The target was a head-to-tail adaptor, or possibly one domain of it, with the sequence: MSDQVAKAQHAWDEEERFDDVEPISPVQIEQSIRQVATAIAKAVRSSSRAYKEFLDADHAFDLAFARAYMAFEGPAHARKEQATIDTEVQRTSRDLADATYRFYDRRAKALENQLRALQSIGASTRQAYGVAGRGEY

The starting binder was a nanobody of 116 residues: QLQLVESGGGLVQAGGSMRLSCAASGSISGKPFGWHRQAPGKQRELVAAIYGEVTLYDDSVKGRFTISRDNTKNTVYLQMNSLKVEDTAVYYCARYASSAGGQTYWGQGTQVTVSS

Structure prediction before any mutation:
């Protein structure tokens, strides 16, 4: 018995797999559409919050950097480097908020594409059920 | 009043692996976290940061370190692989301010020593 995956596939294969997968119904499609629409709203709120956090953090970083730069009393060649070190936390917070904004913005766009696909599947499914229900002869 | 407690540090040989943990006294969901380190005689530097599903890494640790979180355990992790002597430092967990008026919370630090 050198490969349990191959053995399992031949012993129970297509019939068990088909029993585990049900056809998509209009109700399941409708539920998926609602779930995706909710996820889009959440992604939009998350991206908006992250953008507001970025604006706040960017302002805080600019002020902190300027203060560290102006207050430095060491050699001139170390001034910028020390201010960079002193404001690493503010810079990280800003950069993380910006990256988070871009992530949720991209996620919202991907979910919109998924929603359009689900709506297309739903229209085709309703049409198939409608033709059957109308009894067209 | 958020408290952060780091653990998992210690002595490890170069090339080895170690995982640091940062246990938070409250929910970590929706909050940005990071790991910073300070070697003897050097200034503190960023190692890695995480906010939700988004991660950032310092170039010196990319490919070797992985930051992660478990919201159900209110814990942030730093998996460190292929450790080098220059990774020797005290590692601090931080929870960054998420608004302009907020403050950063720091843990007490955990020592990581990499021997050659």
């Amino acid at each position: 018995m050198s490969d349990q995956v191959a053995k399992a596939q031949h012993a129970w294969d297509e019939e068990e797999r088909f029993d585990d997968v049900e056809p998509i119904s209009p109700v399941q499609i409708e539920q998926s559409i609602r779930q995706v629409a909710t996820a889009i709203a959440k992604a939009v709120r998350s991206s908006s919050r992250a953008y507001k956090e970025f604006l706040d953090a960017d302002h805080a970083f600019d002020l902190a950097f300027a203060r560290a730069y102006m207050a430095f009393e060491g050699p001139a060649h170390a001034r910028k480097e020390q201010a960079t070190i002193d404001t690493e936390v503010q810079r990280t917070s800003r950069d993380l908020a910006d990256a988070t904004y871009r992530f949720y913005d991209r996620r919202a766009k991907a979910l919109e594409n998924q929603l359009r696909a689900l709506q297309s599947i739903g229209a085709s499914t309703r049409q198939a059920y409608g033709v059957a229900g109308r009894g067209e002869y | 009043q958020l408290q952060l407690v780091e653990s998992g540090g210690g002595l490890v040989q170069a090339g080895g692996s170690m995982r640091l943990s940062c246990a938070a006294s409250g929910s970590i969901s929706g909050k940005p976290f990071g790991w910073h380190r300070q070697a003897p005689g050097k200034q503190r530097e960023l190692v890695a940061a995480i906010y939700g599903e988004v991660t950032l890494y310092d170039d010196s640790v990319k490919g070797r370190f992985t930051i992660s979180r478990d919201n159900t355990k209110n814990t942030v992790y730093l998996q460190m692989n292929s450790l080098k002597v220059e990774d020797t430092a005290v590692y601090y967990c931080a929870r960054y301010a998420s608004s302009a008026g907020g403050q950063t919370y720091w843990g007490q630090g955990t020592q990581v020593t990499v021997s050659s």

The site was a helical surface of the target. It included the nonpolar side chains of Ile85, Val89, Leu96, Ala99 and Phe103, the small polar residues Thr92, Ser93 and Thr100, and charged residues such as Glu53, Asp56, Glu88 and Arg107. The nanobody met this surface with its CDR2 and CDR3 loops and part of its framework. Residues are numbered sequentially along each chain, not by an antibody scheme.

All structures and binding effects were model predictions, and experiments might show something different. At each step, a script made one mutation in the working design, meaning the best design up to that point.

The first step changed binder leucine 56 to alanine, in CDR2, and was predicted to render the binder far less sticky toward the target. Leu56 had rested against target Asp95 and Leu96, whereas the variant could not be placed on the target with confidence. A lone methyl group was probably too short to cover the same surface. The mutation was discarded.

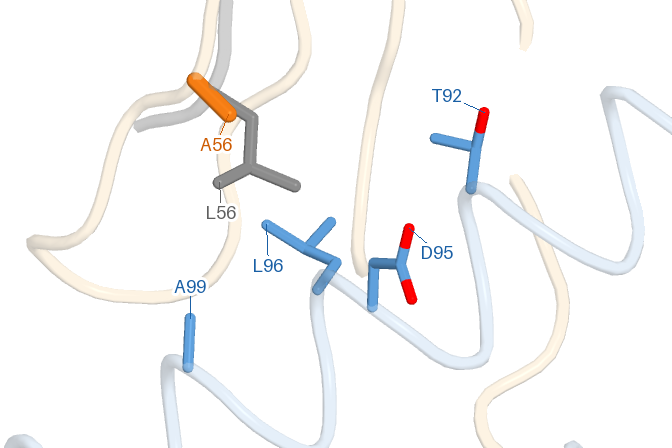
Leucine 56 to alanine is overlaid on the earlier pose, with the old side chain in gray, the new one in orange, and target Thr92, Asp95, Leu96 and Ala99 in blue. In every panel, a dashed line is a polar contact in that particular model; the description keeps to bonds found in a majority of the models.

With tyrosine 96 changed to leucine in the binder's CDR3, predicted binding was far weaker than for the working design. The tyrosine had lain across target Val89, Thr92, Ser93 and Leu96, but leucine reached only Val89 and Thr92. A new contact between binder Tyr51 and target Ala97 did not compensate. The broad ring appeared to span these helical turns better than a branched side chain, and tyrosine was retained.

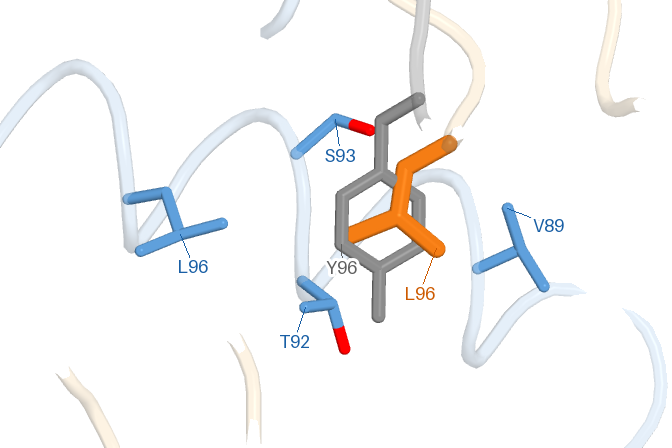
Tyrosine 96 to leucine is shown with target Val89, Thr92, Ser93 and Leu96.

Once tyrosine 51 in CDR2 was mutated to valine, the binder was expected to grip the target far more loosely. Tyr51 had hydrogen-bonded to target Glu53 and pressed against that residue, Leu96 and Thr100. The variant had no reliable pose and was dropped. Valine lacks both the hydroxyl and the reach of the ring, and either loss could have been responsible.

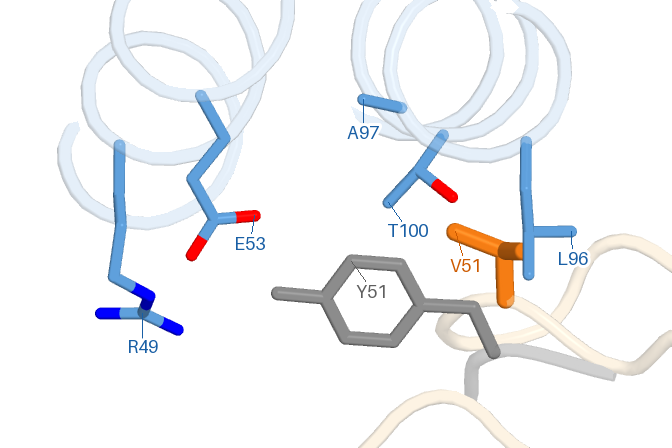
Tyrosine 51 to valine is overlaid on the earlier pose, beside target Arg49, Glu53, Leu96, Ala97 and Thr100.

Changing serine 98 to aspartate in CDR3 made the binder less sticky in the model. Ser98 had only grazed target Glu53. The variant adopted a different pose, in which Asp98 made marginal contact with target Arg116. Repulsion between the new carboxylate and target Glu53 may have disfavored the original arrangement. Serine was kept.

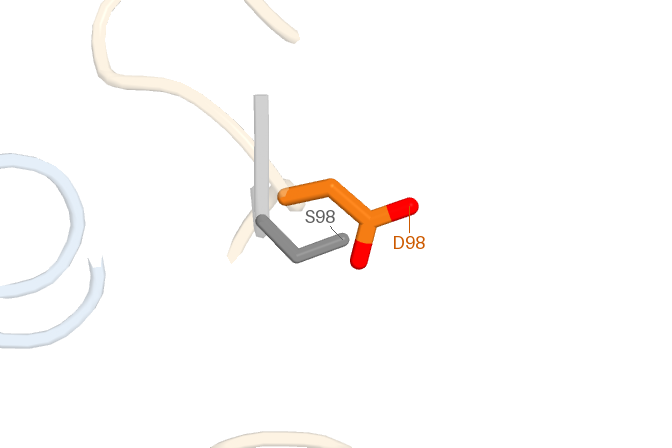
Serine 98 to aspartate is shown with the earlier binder overlaid on the new pose and no target residue near enough to draw.

With threonine 104 changed to valine in the binder's CDR3, computed binding was about the same as for the working design. Both side chains lay against target Val89. Because they have nearly the same shape, the result suggested that the threonine hydroxyl contributed little. The mutation was not carried forward.

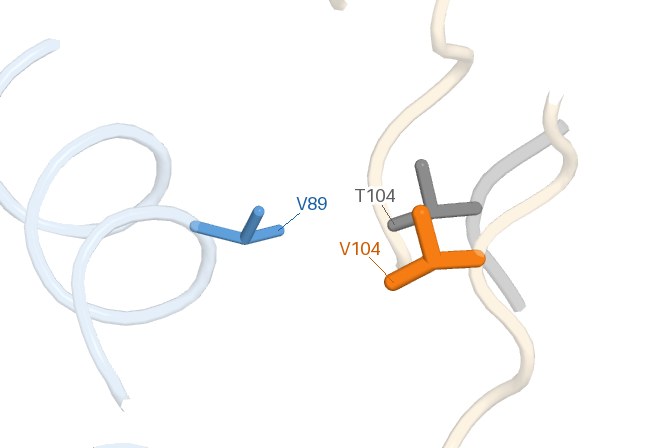
Threonine 104 to valine is shown next to target Val89.

After binder glutamate 53 was mutated to aspartate in CDR2, the modelled grip was about as tight as before. The glutamate had contacted target Phe103 and formed a salt bridge with target Arg107. The shorter aspartate kept the Phe103 contact but lost the bridge. Direct pairing therefore seemed dispensable, at least while a negative charge remained nearby. The working design kept its glutamate.

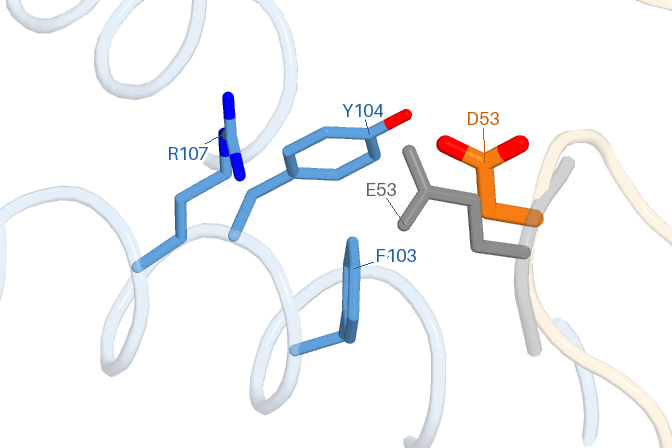
Glutamate 53 to aspartate is shown with target Phe103, Tyr104 and Arg107.

Mutating the same glutamate 53 to leucine was predicted to leave the binder far less sticky. Leucine touched target Phe103 and Tyr104 but could not pair with Arg107. Since aspartate had given up the salt bridge without evident cost, the likelier cause was the removal of negative charge, or of polarity altogether, near the target arginine. Leucine was rejected.

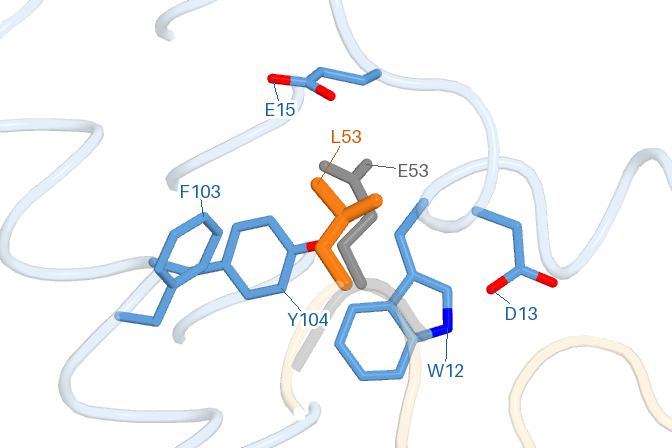
Glutamate 53 to leucine is shown with the earlier binder overlaid on the new pose, among target Trp12, Asp13, Glu15, Phe103 and Tyr104.

With proline 32 changed to tryptophan in the binder's CDR1, predicted binding was much weaker. Pro32 had only brushed target Leu96, and the much larger residue yielded no dependable pose. The indole may have crowded the interface, or the loop may have relied on proline's rigidity. The working design was unchanged.

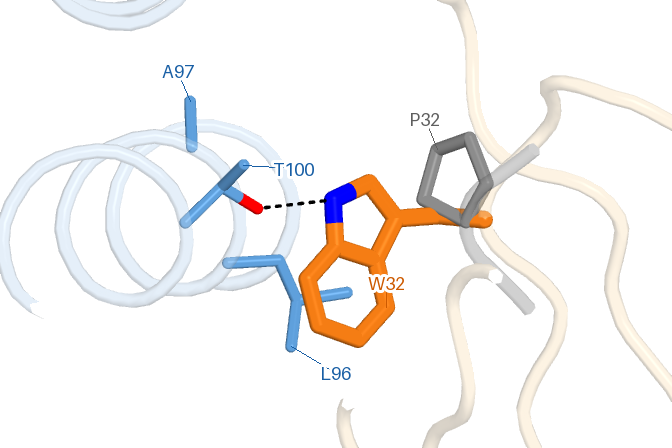
Proline 32 to tryptophan is shown with target Leu96, Ala97 and Thr100.

Once alanine 100 in CDR3 was mutated to arginine, the binder was expected to grip the target more tightly than the working design did. Alanine had simply rested against target Asp56. Arginine kept that contact, added a salt bridge to the same aspartate and reached target His59. A long, positively charged side chain plausibly suited this acidic spot, and Arg100 entered the working design.

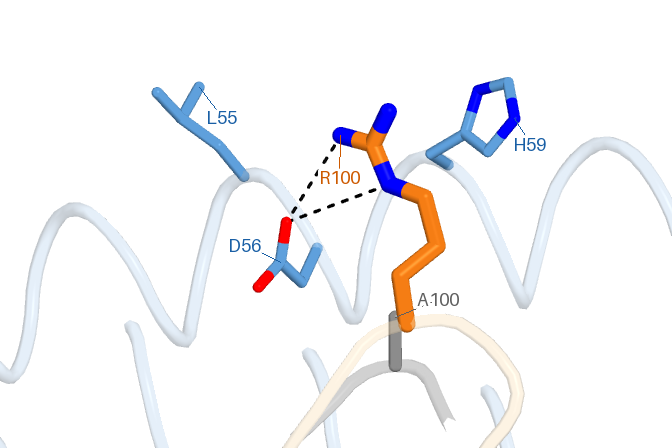
Alanine 100 to arginine is shown with target Leu55, Asp56 and His59.

The next step changed threonine 104 to phenylalanine in CDR3 and rendered the binder stickier in the model. Where threonine had touched only target Val89, the phenyl ring extended over Gln90 and Ser93 as well. Valine had made no difference here, so the gain probably owed more to the ring's size or flat shape than to hydrophobicity alone. Phe104 was carried forward with Arg100.

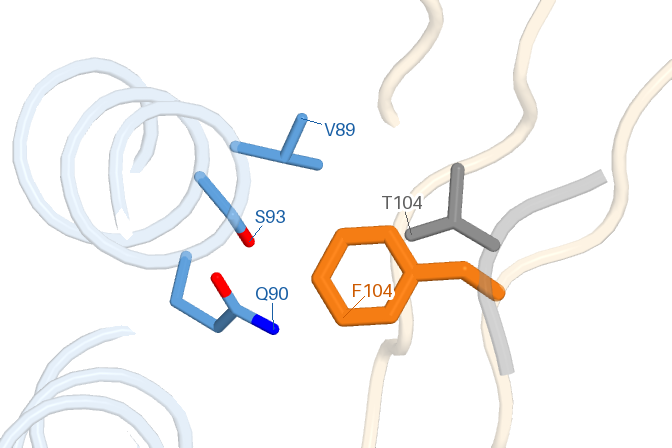
Threonine 104 to phenylalanine is shown with target Val89, Gln90 and Ser93.

With alanine 49 changed to phenylalanine in the binder's CDR2, computed binding was far weaker than for the working design. The alanine methyl had sat directly against target Leu96, and the variant could not be positioned reliably. There was probably no room for a ring where the two proteins already met so closely. Alanine stayed.

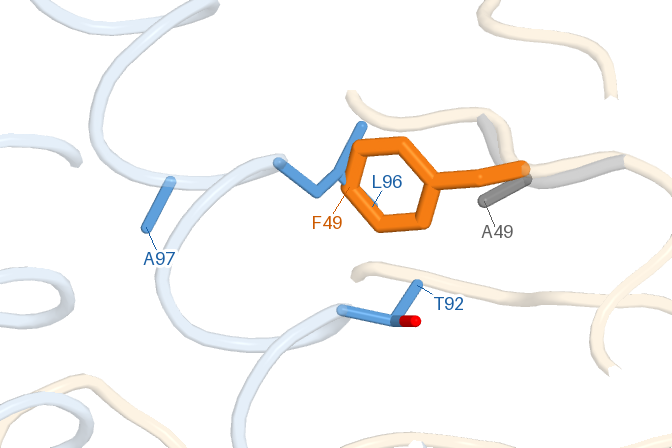
Alanine 49 to phenylalanine is overlaid on the earlier pose, beside target Thr92, Leu96 and Ala97.

When binder tyrosine 96 was mutated to serine, the predicted grip became far looser. The contacts of this CDR3 ring with target Val89, Thr92, Ser93 and Leu96 gave way to an uncertain pose. Serine retains a hydroxyl but has almost none of tyrosine's surface, which again pointed to the ring as the useful feature. The mutation was set aside.

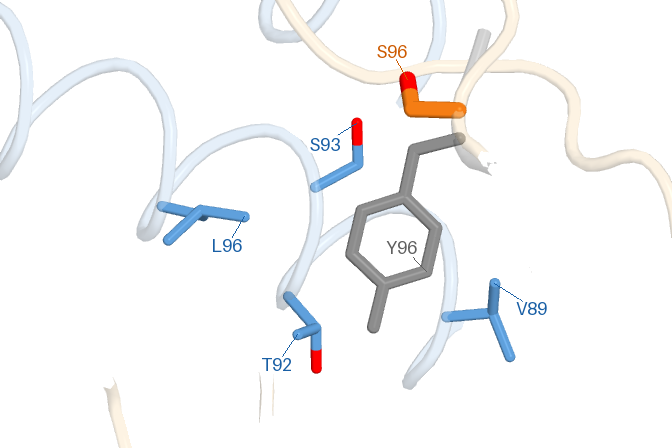
Tyrosine 96 to serine is overlaid on the earlier pose, beside target Val89, Thr92, Ser93 and Leu96.

Changing phenylalanine 104 to histidine left the binder, by prediction, no more or less sticky. Histidine stayed against target Val89 but lost Gln90 and Ser93. A backbone hydrogen bond between binder Arg100 and target Asp56, present in the working design, also disappeared. None of the lost contacts thus seemed essential, and a flat ring against target Val89 may have been sufficient. Phe104 remained in place.

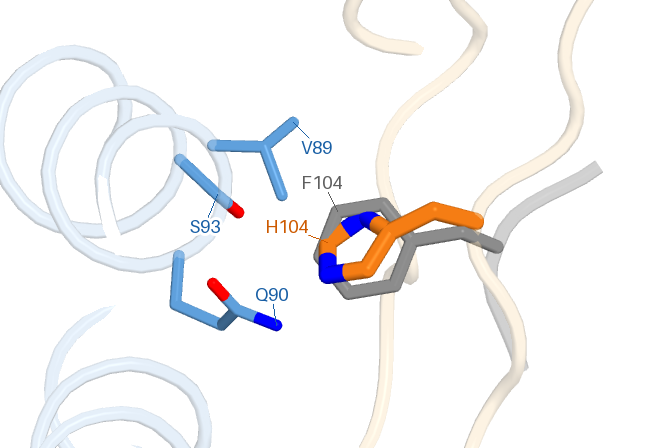
Phenylalanine 104 to histidine is shown with target Val89, Gln90 and Ser93.

With valine 54 changed to leucine in the binder's CDR2, modelled binding was far weaker. Valine had nestled among target Ala99, Thr100 and Phe103, while leucine kept Ala99 and Thr100 but lost Phe103. Both residues are hydrophobic, so the large penalty suggested a need for valine's compact, beta-branched shape. The mutation was not kept.

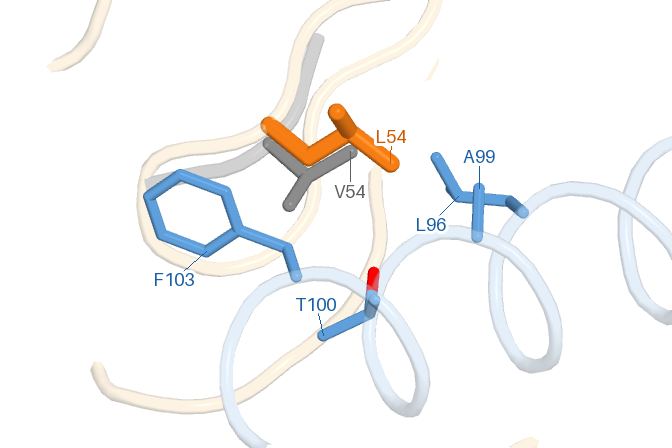
Valine 54 to leucine is shown with target Leu96, Ala99, Thr100 and Phe103.

Once tyrosine 96 in CDR3 was mutated to glutamine, the binder was expected to hold the target far more loosely. The pose changed, and in place of the ring's broad contact between target Val89 and Leu96, glutamine only skimmed target Ala99. A flexible polar chain apparently could not replace the aromatic surface, just as leucine and serine could not. Tyrosine was again retained.

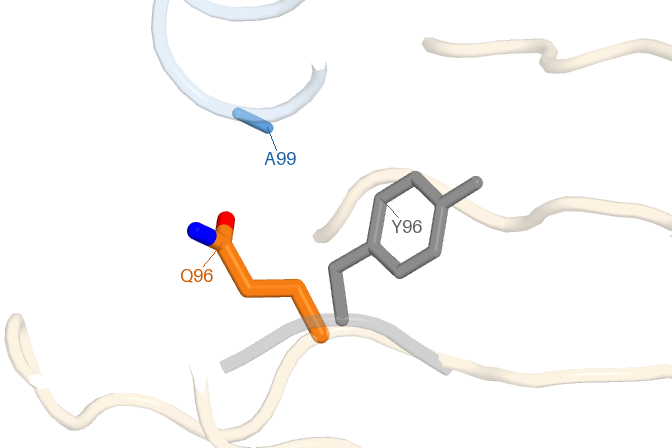
Tyrosine 96 to glutamine is shown near target Ala99, with the earlier binder overlaid on the new pose.

Mutating glycine 30 to tyrosine in CDR1 made no clear difference to the binder's predicted stickiness. Glycine had lain just within reach of target Arg49 and Glu53, and tyrosine made fuller contact with Arg49. This position seemed to have room for a ring, although the contacts did not explain why the added packing brought no benefit. The working design kept glycine.

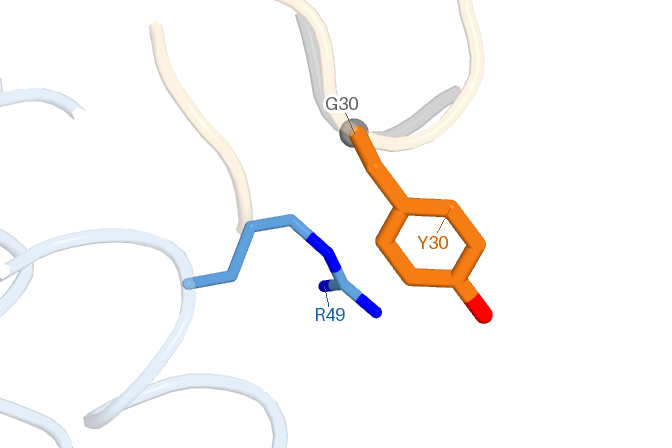
Glycine 30 to tyrosine is shown next to target Arg49.

With arginine 100 changed to threonine in the binder's CDR3, computed binding was weaker than for the working design. Arg100 had engaged target Asp56 through packing, a salt bridge and a backbone hydrogen bond, whereas threonine made no persistent contact. Neighboring binder Ser99 gained packing and a hydrogen bond with target Glu53, but this did not offset the loss. The result supported a role for positive charge opposite target Asp56, and arginine stayed.

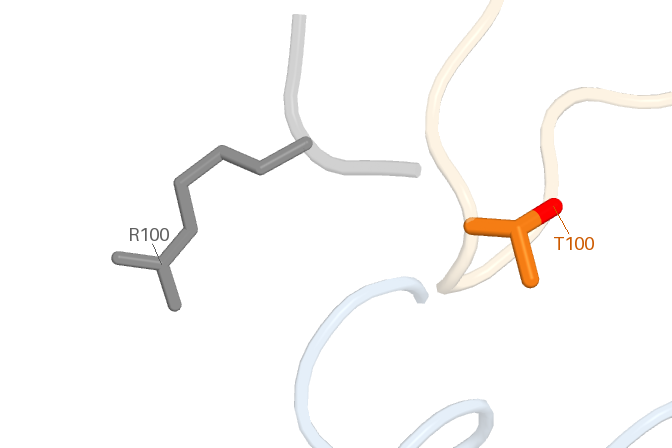
Arginine 100 to threonine is shown with the earlier binder overlaid on the new pose and no target residue near enough to draw.

After phenylalanine 33 in CDR1 was mutated to serine, the binder's modelled grip was far looser. Phe33 had made only glancing contact with target Leu96, yet the variant had no trustworthy pose. So slight a contact did not explain the result, and the ring may instead have supported the binder's own loops. The mutation was discarded.

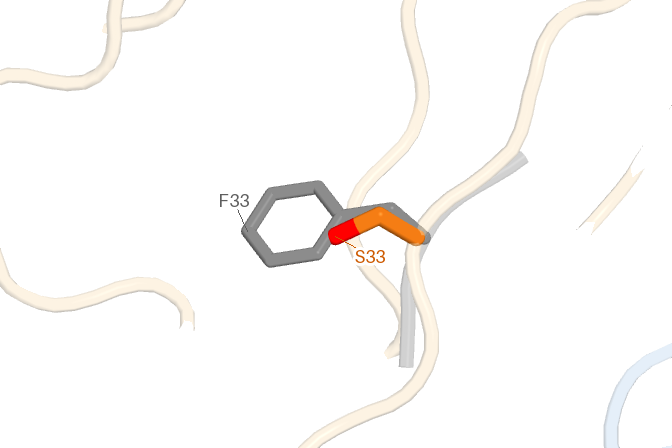
Phenylalanine 33 to serine is overlaid on the earlier pose, with no target residue near enough to draw.

The best design overall carried two mutations, alanine 100 to arginine and threonine 104 to phenylalanine. It was predicted to bind better than the starting nanobody, and its interface was modelled with confidence.

Its sequence was: QLQLVESGGGLVQAGGSMRLSCAASGSISGKPFGWHRQAPGKQRELVAAIYGEVTLYDDSVKGRFTISRDNTKNTVYLQMNSLKVEDTAVYYCARYASSRGGQFYWGQGTQVTVSS

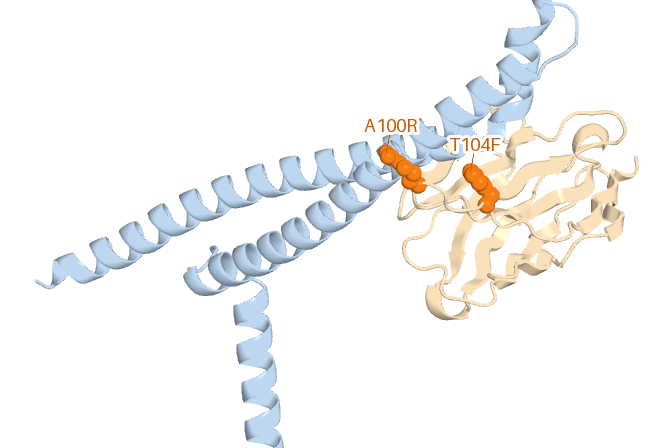
The final complex is shown with the target in pale blue, the binder in pale orange, and the side chains of binder Arg100 and Phe104 as orange spheres.

Taken together, the predictions favored a binder that fitted closely along the target's helical surface from Val89 to Phe103. Binder Tyr96 supplied a broad ring over target Val89, Thr92, Ser93 and Leu96, and binder Tyr51 combined ring packing with a hydrogen bond to target Glu53. Around them, CDR2 did best with nonpolar side chains of particular sizes: a small alanine at 49, a compact valine at 54 and a longer leucine at 56. Binder framework residues His36, Gln43, Leu46 and Trp106 also touched the target, but their importance was not tested.

The predicted gains came from CDR3, with arginine at binder position 100 opposite target Asp56 and a ring at 104 against target Val89, where histidine did about as well as phenylalanine. At binder position 53, near target Arg107, either acidic residue served. The predictions disfavored replacing the two tyrosines with nonaromatic residues, shortening binder Leu56, or adding bulk at binder positions 32, 49 and 54. They also went against leucine at binder position 53, aspartate at 98 and threonine at 100. Finally, they favored keeping binder Pro32 and Phe33, whose faint contact with the target did not make them safe to change.